The target is the HTH-type transcriptional repressor YtrA from Planctomycetaceae, or possibly one domain of it: MQIQITTGSNVPIYKQIVEQVRQAVASGDLKEGDPLPSVRALANKLVINHNTVAKAYAHIVQEGIAVAQPGRGLFASAVRNIYSDSERQRRLQEAFDRFVSDVLSLGYTKDELSQFLHDKIADSVLIKE

The starting design is a 63-residue minibinder: MREFTPEELLTFLRYFKADDFDGAFRYQFGEDADGDDDDDDIDEEELYAFIHAQEIAKKILNQ

Here is the predicted structure of the unmutated complex.
């Protein structure tokens, strides 16, 4: 996981950390159950205030991006937990619209696309039941 | 880990119900928690106590 801080941004440093951790979980760079670095380790690596990282980590747990295990640290959450239901629906709709747009010129009928998606979803090992 | 009084938990509930993370953080750690001079470092016990209060508030508000 690589975090880069922009000090000249109008986005507070702690929010930059939160968003980059969220993206790492969403992309799979941090897998469910992977440990986050300690507050001290991350603050030293980024050369930023210890309390800025502490604030970011509290926010990360509040948003469900990570879970705290007392005495053991923070651990990344499952991808399904890092977005609200409305945001998940919006992102799903956008992905579907892009798929349709990308394949529209190929001449598939609605029935062909429907059957294709049904078969691919049924065969997918990545999609949970 | 530090135990919170009922009054402290109610204060956290007000902030978290209002979706005011910055207010809750400032209530616990003060307005200068983000500064770099004269700030006491928040240790891990203090951080996990705050996180525990968040979890309690979530249970009360959402369950």
């Amino acid at each position: 996981m690589q975090i880069q801080i922009t000090t000249g941004s109008n986005v507070p440093i702690y929010k930059q950390i939160v968003e980059q951790v969220r993206q790492a979980v969403a992309s799979g760079d941090l897998k469910e159950g992977d440990p986050l670095p300690s507050v001290r380790a991350l603050a030293n690596k980024l050369v930023i205030n210890h309390n800025t990282v502490a604030k970011a980590y509290a926010h990360i747990v509040q948003e469900g991006i990570a879970v705290a295990q007392p005495g053991r640290g923070l651990f990344a959450s499952a991808v399904r937990n890092i977005y609200s239901d409305s945001e998940r629906q919006r992102r799903l709709q956008e992905a579907f619209d892009r798929f349709v747009s990308d394949v529209l010129s190929l001449g598939y009928t609605k029935d062909e696309l429907s059957q294709f998606l049904h078969d691919k979803i049924a065969d997918s090992v990545l999609i949970k039941e | 880990m530090r135990e919170f009084t009922p009054e402290e938990l109610l204060t956290f509930l007000r902030y978290f119900k209002a979706d005011d993370f910055d207010g809750a953080f400032r209530y616990q750690f003060g307005e200068d928690a983000d500064g770099d001079d004269d700030d006491d470092d928040i240790d891990e016990e203090e951080l996990y106590a705050f996180i525990h209060a968040q979890e309690i508030a979530k249970k009360i508000l959402n369950q």

The site centres on a target helix running through His50, Asn51, Ala54, Lys55, Ala58, His59, Val61 and Gln62, flanked by Tyr14 and by strands carrying Ala68 and Gly73. The binder's second helix presents Phe21, Asp22 and Phe25 to this surface, and its third presents Leu47, Tyr48, Phe50 and Ile51. Between them, an acidic loop makes backbone hydrogen bonds to the target's Asn49, His50 and Asn51. All structures and binding effects described here are computed estimates, plausible but untested by experiment.

The first round combines I42F and Y48P, and predicted affinity falls sharply. In the starting design, the binder's Ile42 rests on the target's Asn51 and Ala54, while Tyr48 lies against target Ala68 and hydrogen-bonds to the backbone of Gly73. The variant cannot be placed reliably. Phenylalanine may crowd the first site, and proline both removes a ring and may distort the third helix, but their effects cannot be separated.

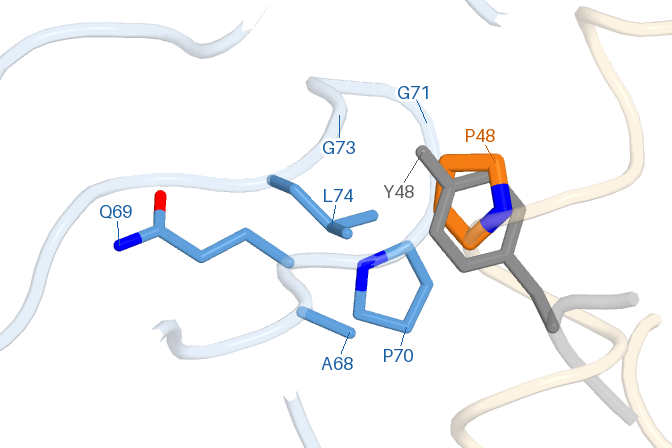
Y48P near target Ala68, Pro70 and Gly73, with the old side chain in gray, the new one in orange and target residues in blue. Only one of the repeated predictions is pictured each time, with dashes for its possible hydrogen bonds; some don't hold up in repeat predictions, and the text doesn't count them.

L47Y, also made on the starting design, ranks far worse. The binder's Leu47 sits against target Ala54, whereas tyrosine leaves no dependable model of the complex. A long, rigid ring probably does not fit where the two helices approach closely.

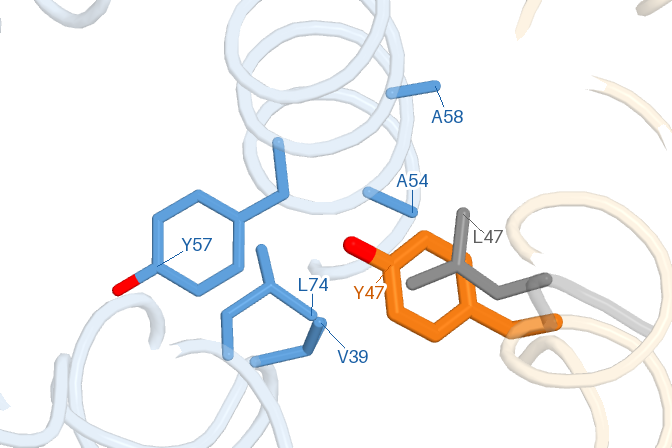
L47Y with target Val39, Ala54, Tyr57 and Ala58.

With D40P, predicted affinity is essentially unchanged. Binder residue 40 hydrogen-bonds to target Asn51 through its backbone, and proline preserves that bond, so the acidic side chain appears dispensable. The binder's Ile51 slips off target Ala68 at no evident cost. The starting design remains the current lead.

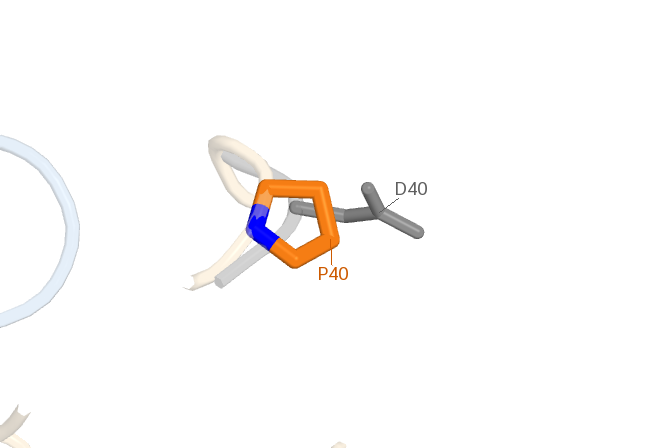
D40P, with no target residue near enough to be drawn.

Together, D19N and F25M are predicted to impair binding severely. The binder's Asp19 has no persistent partner on the target, but Phe25 lies against target Lys55, where a flat ring can cover the hydrocarbon part of the lysine. No convincing complex emerges for the variant. Flexible methionine may be a poor substitute, although the loop replacement could also contribute.

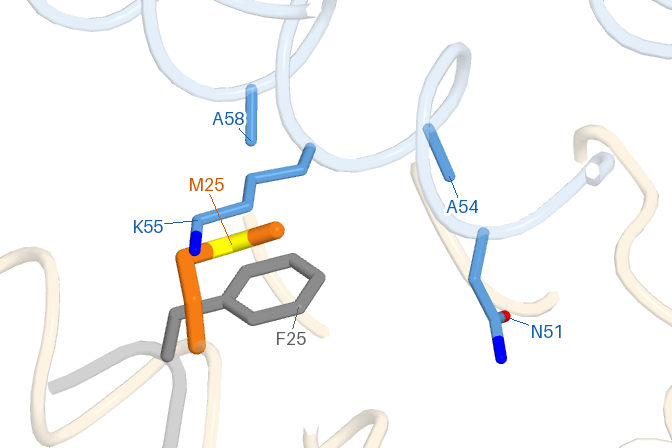
F25M beside target Asn51, Ala54, Lys55 and Ala58.

The next round pairs D34P with D40L and gives a much lower predicted affinity. The binder's Asp34 forms a salt bridge with target Lys55, and Asp40 has its backbone bond to Asn51; after the replacements, the binding mode is uncertain. Since position 40 has already tolerated losing its charge, suspicion leans toward Pro34, which removes the salt bridge and stiffens the loop. Leucine at 40 is not tested alone, however.

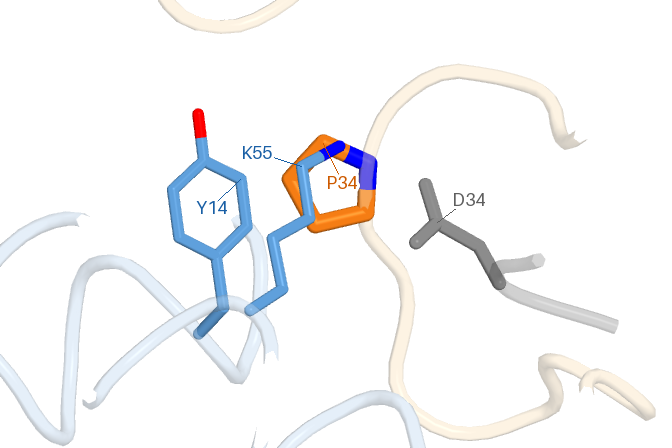
D34P near target Tyr14 and Lys55, with the variant laid onto the earlier design's pose.

F21L ranks about level with the current lead and is not retained. The binder's Phe21 spans target Tyr14, Lys55, Ala58, His59 and Gln62, and the smaller leucine keeps the last three. Nearby, binder Asp22 switches its hydrogen bond from target Tyr14 to His59, and binder Phe25 gains target Ala54, while the third helix leaves Ala68. These adjustments may offset one another, and an aromatic ring seems optional here.

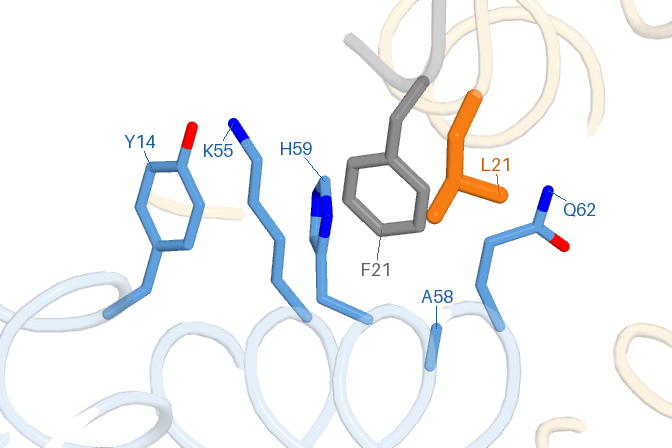
F21L among target Tyr14, Lys55, Ala58, His59 and Gln62.

Introducing A33Q and Q54N makes little difference to predicted affinity, so the current lead stands. The binder's Ala33 has a backbone hydrogen bond to target Asn51 that glutamine does not maintain. At binder position 54, the shorter asparagine bonds to target Gln62 in place of the Ala58 backbone. Binder Phe25 gains packing while several other contacts lapse, suggesting that these polar links can be traded.

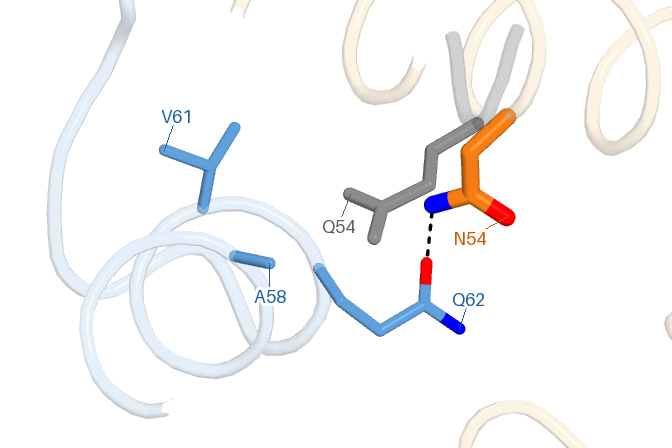
Q54N next to target Ala58, Val61 and Gln62.

Predicted affinity rises with D39G and Y48F, and both pass into the current lead. The binder's Phe48 gives up tyrosine's hydrogen bond to target Gly73 but packs more broadly, across Ala68, Gln69, Pro70, Gly73 and Leu74. Without a hydroxyl to satisfy, the ring may settle more freely onto this turn. Binder Gly39 only grazes target Asn51, where aspartate had no steady contact, yet its flexibility could help the loop, so the credit stays with the pair. The gain comes despite binder Arg26 approaching the like-charged Lys55 of the target.

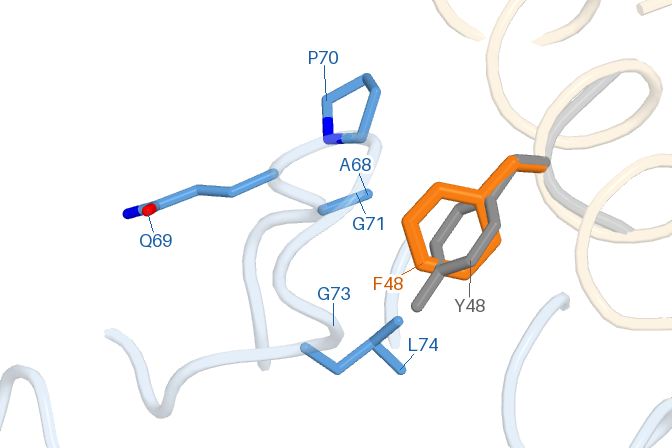
Y48F with target Ala68, Gln69, Pro70, Gly73 and Leu74.

E31F is predicted to improve binding further and joins the current lead. The binder's Glu31 makes no lasting contact, whereas phenylalanine lies against target Asn51, whose flat amide is a reasonable partner for a ring. Binder Ala33 now packs against target Asn51 and Lys55, and Arg26 is no longer close to that lysine. Binder Asp34 loses its salt bridge and touches target Pro12. The added packing and relieved repulsion seem to outweigh the lost ion pair.

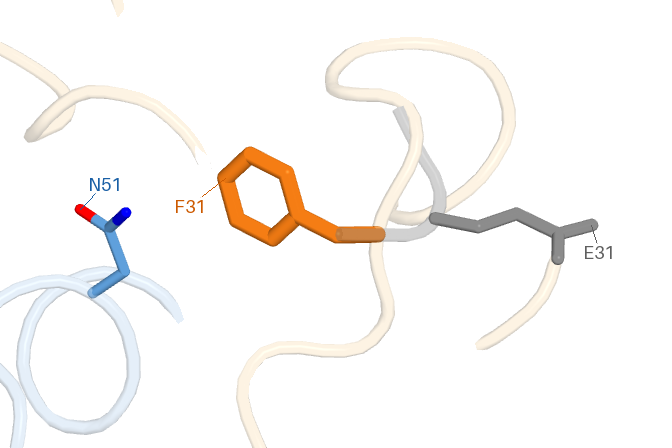
E31F beside target Asn51.

L47H brings a steep fall in predicted affinity. In the current lead, the binder's Leu47 covers target Ala54 and Ala58; with histidine, the complex is no longer modelled with confidence. Two methyl groups offer nothing to a polar ring. Taken with L47Y, this suggests that the position needs a nonpolar, aliphatic side chain.

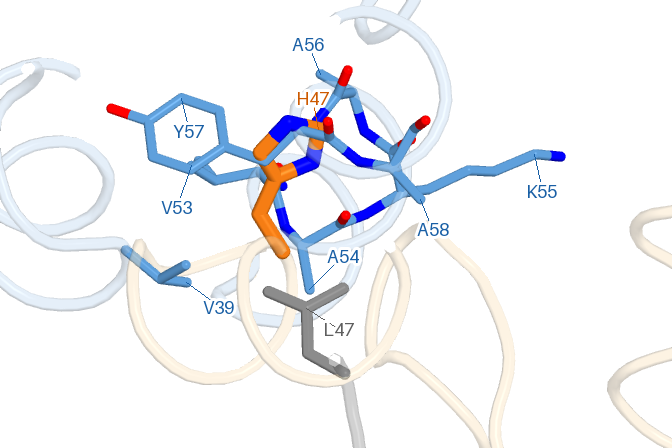
L47H near target Val39, Ala54, Tyr57 and Ala58, with the variant superposed on the earlier design's pose.

The combination of F25E and D41T ranks far below the current lead. The binder's Phe25 and Asp41 rest on target Lys55 and His50 respectively, and the variant has no reliable placement. Glutamate might be expected to pair with the lysine, but any such attraction does not rescue the design. Both variants lacking Phe25 fare badly, which hints that its ring matters, though each carries a second replacement.

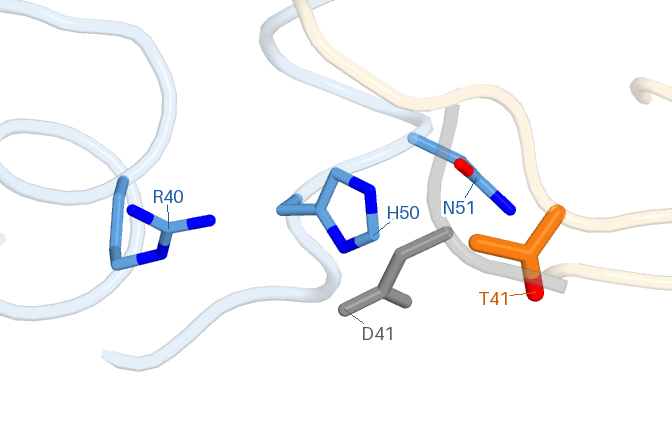
D41T with target Arg40, His50 and Asn51.

For I42T, predicted affinity is far lower. The binder's Ile42 combines backbone hydrogen bonds to target His50 and Asn51 with packing on Asn51 and Ala54. Threonine keeps the branched shape but is smaller and polar, and it yields no trustworthy complex. The hydrophobic side chain probably holds this part of the loop where its backbone can bond.

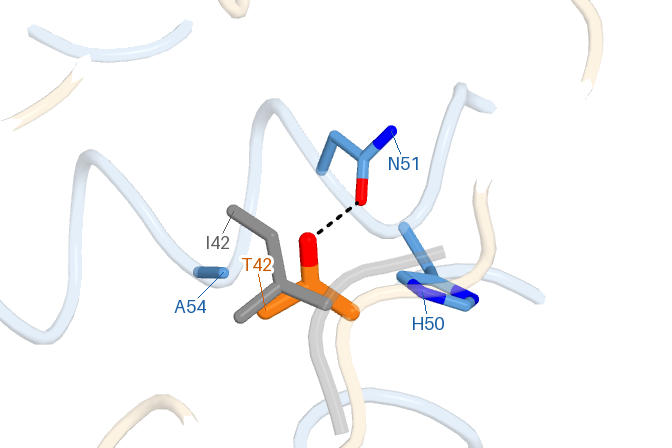
I42T alongside target His50, Asn51 and Ala54.

I51A is predicted to impair binding greatly. The binder's Ile51 bridges target Ala58, Val61 and Ala68, while alanine reaches only Val61. Binder Phe48 also loses target Gln69, and new contacts between binder Glu44 and target Val39 do not compensate. The likely cause is a gap in the hydrophobic centre of the interface.

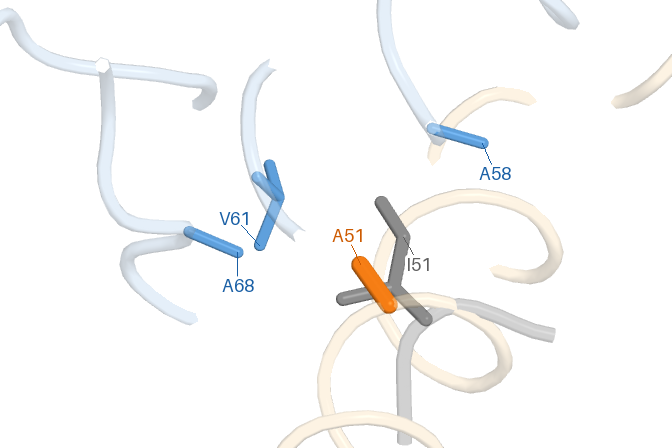
I51A facing target Ala58, Val61 and Ala68.

D41Q leaves predicted affinity about where it is and is not carried forward. Glutamine rests on target His50 just as the binder's aspartate does, so this contact apparently needs no charge. Binder Asp34 loses its contacts with target Pro12 and Ile13, and Phe48 its contact with Gln69, without noticeable effect.

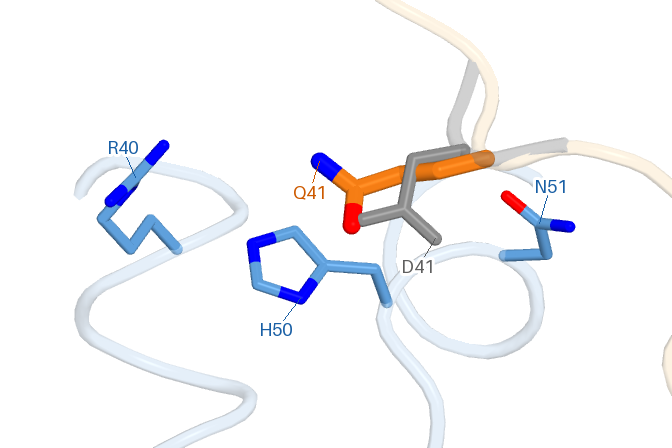
D41Q near target Arg40, His50 and Asn51.

The F16R variant ranks better and becomes the current lead. The binder's Phe16, on the first helix, lies against target Gln62, which arginine only brushes. Binder Asp22 gains a hydrogen bond to target His59 and Asp34 recovers its salt bridge with Lys55, while binder Phe21 withdraws from target Tyr14 and Lys55. The benefit therefore looks indirect, perhaps a small shift that favors these polar pairings.

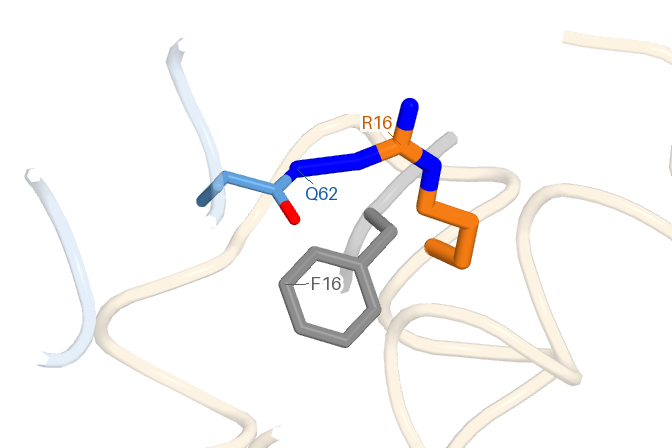
F16R next to target Gln62.

When F12L and D37P are made together, predicted affinity falls a long way. Binder position 12 stays clear of the target with either side chain, and Pro37 makes only a glancing contact with target Asn49, where aspartate had no steady one. Binder Asp32 loses a backbone hydrogen bond to target Lys55, while Asp41 gains a salt bridge with target Arg40. These changes hardly explain so large a loss; the binder's own packing or loop shape may be disturbed.

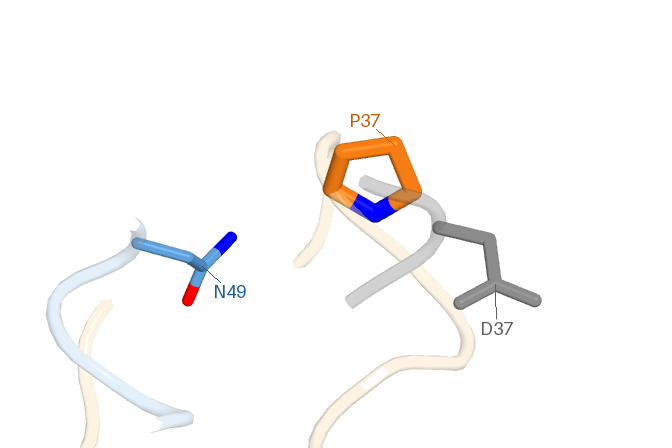
D37P beside target Asn49.

A round with F21Q and I51L ranks much worse. The binder's Phe21 covers target Ala58, His59 and Gln62, and Ile51 covers Ala58 and Val61, so both replacements bear on the same patch, and no clear binding mode survives. Position 21 accepted leucine earlier but may not accept a polar amide. Equally, leucine's different branching may fit poorly at 51.

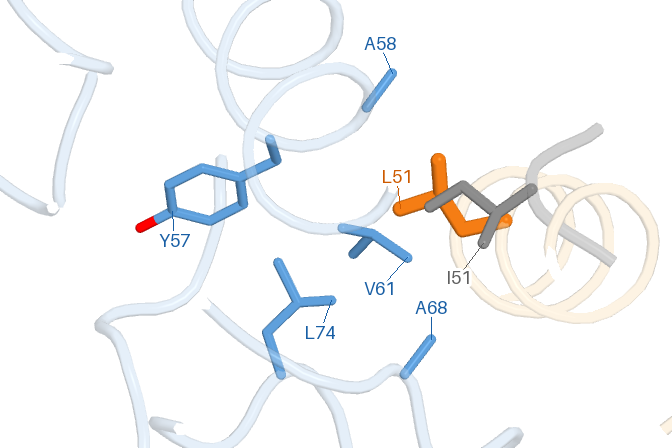
I51L with target Tyr57, Ala58, Val61, Ala68 and Leu74.

With A18N and A49S, predicted affinity is higher, and both are kept. Neither binder position has a steady target contact before or after. The one gain is a salt bridge from binder Asp41 to target Arg40, but that also appeared with F12L and D37P, so it does not ensure a better design. The contacts leave this result largely unexplained.

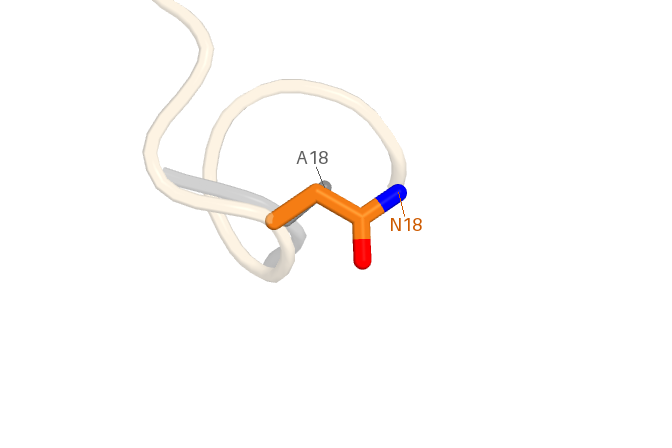
A18N, which has no target residue close enough to show.

This design is the best overall. It carries F16R, A18N, E31F, D39G, Y48F and A49S, has a confidently modelled interface, and ranks far better than the starting design.

Its sequence is: MREFTPEELLTFLRYRKNDDFDGAFRYQFGFDADGDDDGDDIDEEELFSFIHAQEIAKKILNQ

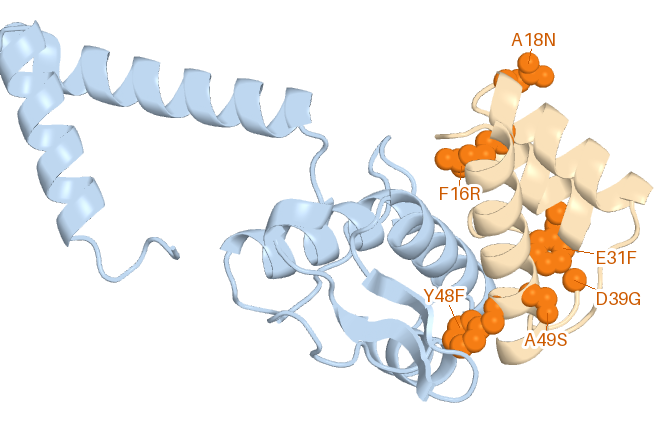
The whole final complex, with the target in pale blue, the binder in pale orange and side chains that differ from the start as orange spheres.

Against this target, the predictions favor a closely fitted hydrophobic core over Ala54, Ala58 and Val61, supplied by the binder's Ile42, Leu47 and Ile51. They disfavor a small polar residue at 42, a tyrosine or histidine ring at 47, and truncation at 51. Around that core, they favor phenylalanine at binder position 31 against target Asn51 and, on evidence from paired replacements, at 48 against the turn around Pro70 and at 25 against Lys55. Binder position 21 accepts phenylalanine or leucine over target Ala58, His59 and Gln62.

At the rim, the best predicted design has arginine at binder position 16, hydrogen bonds from Asp22 to target Tyr14 and His59, and salt bridges from Asp34 and Asp41 to target Lys55 and Arg40, though neither bridge appears essential. The binder's loop should keep its backbone bonds to target Asn51 at positions 40 and 42. Proline is tolerated at 40, but the variants containing it at 34, 37 or 48, each with a second replacement, are all predicted to bind far more weakly.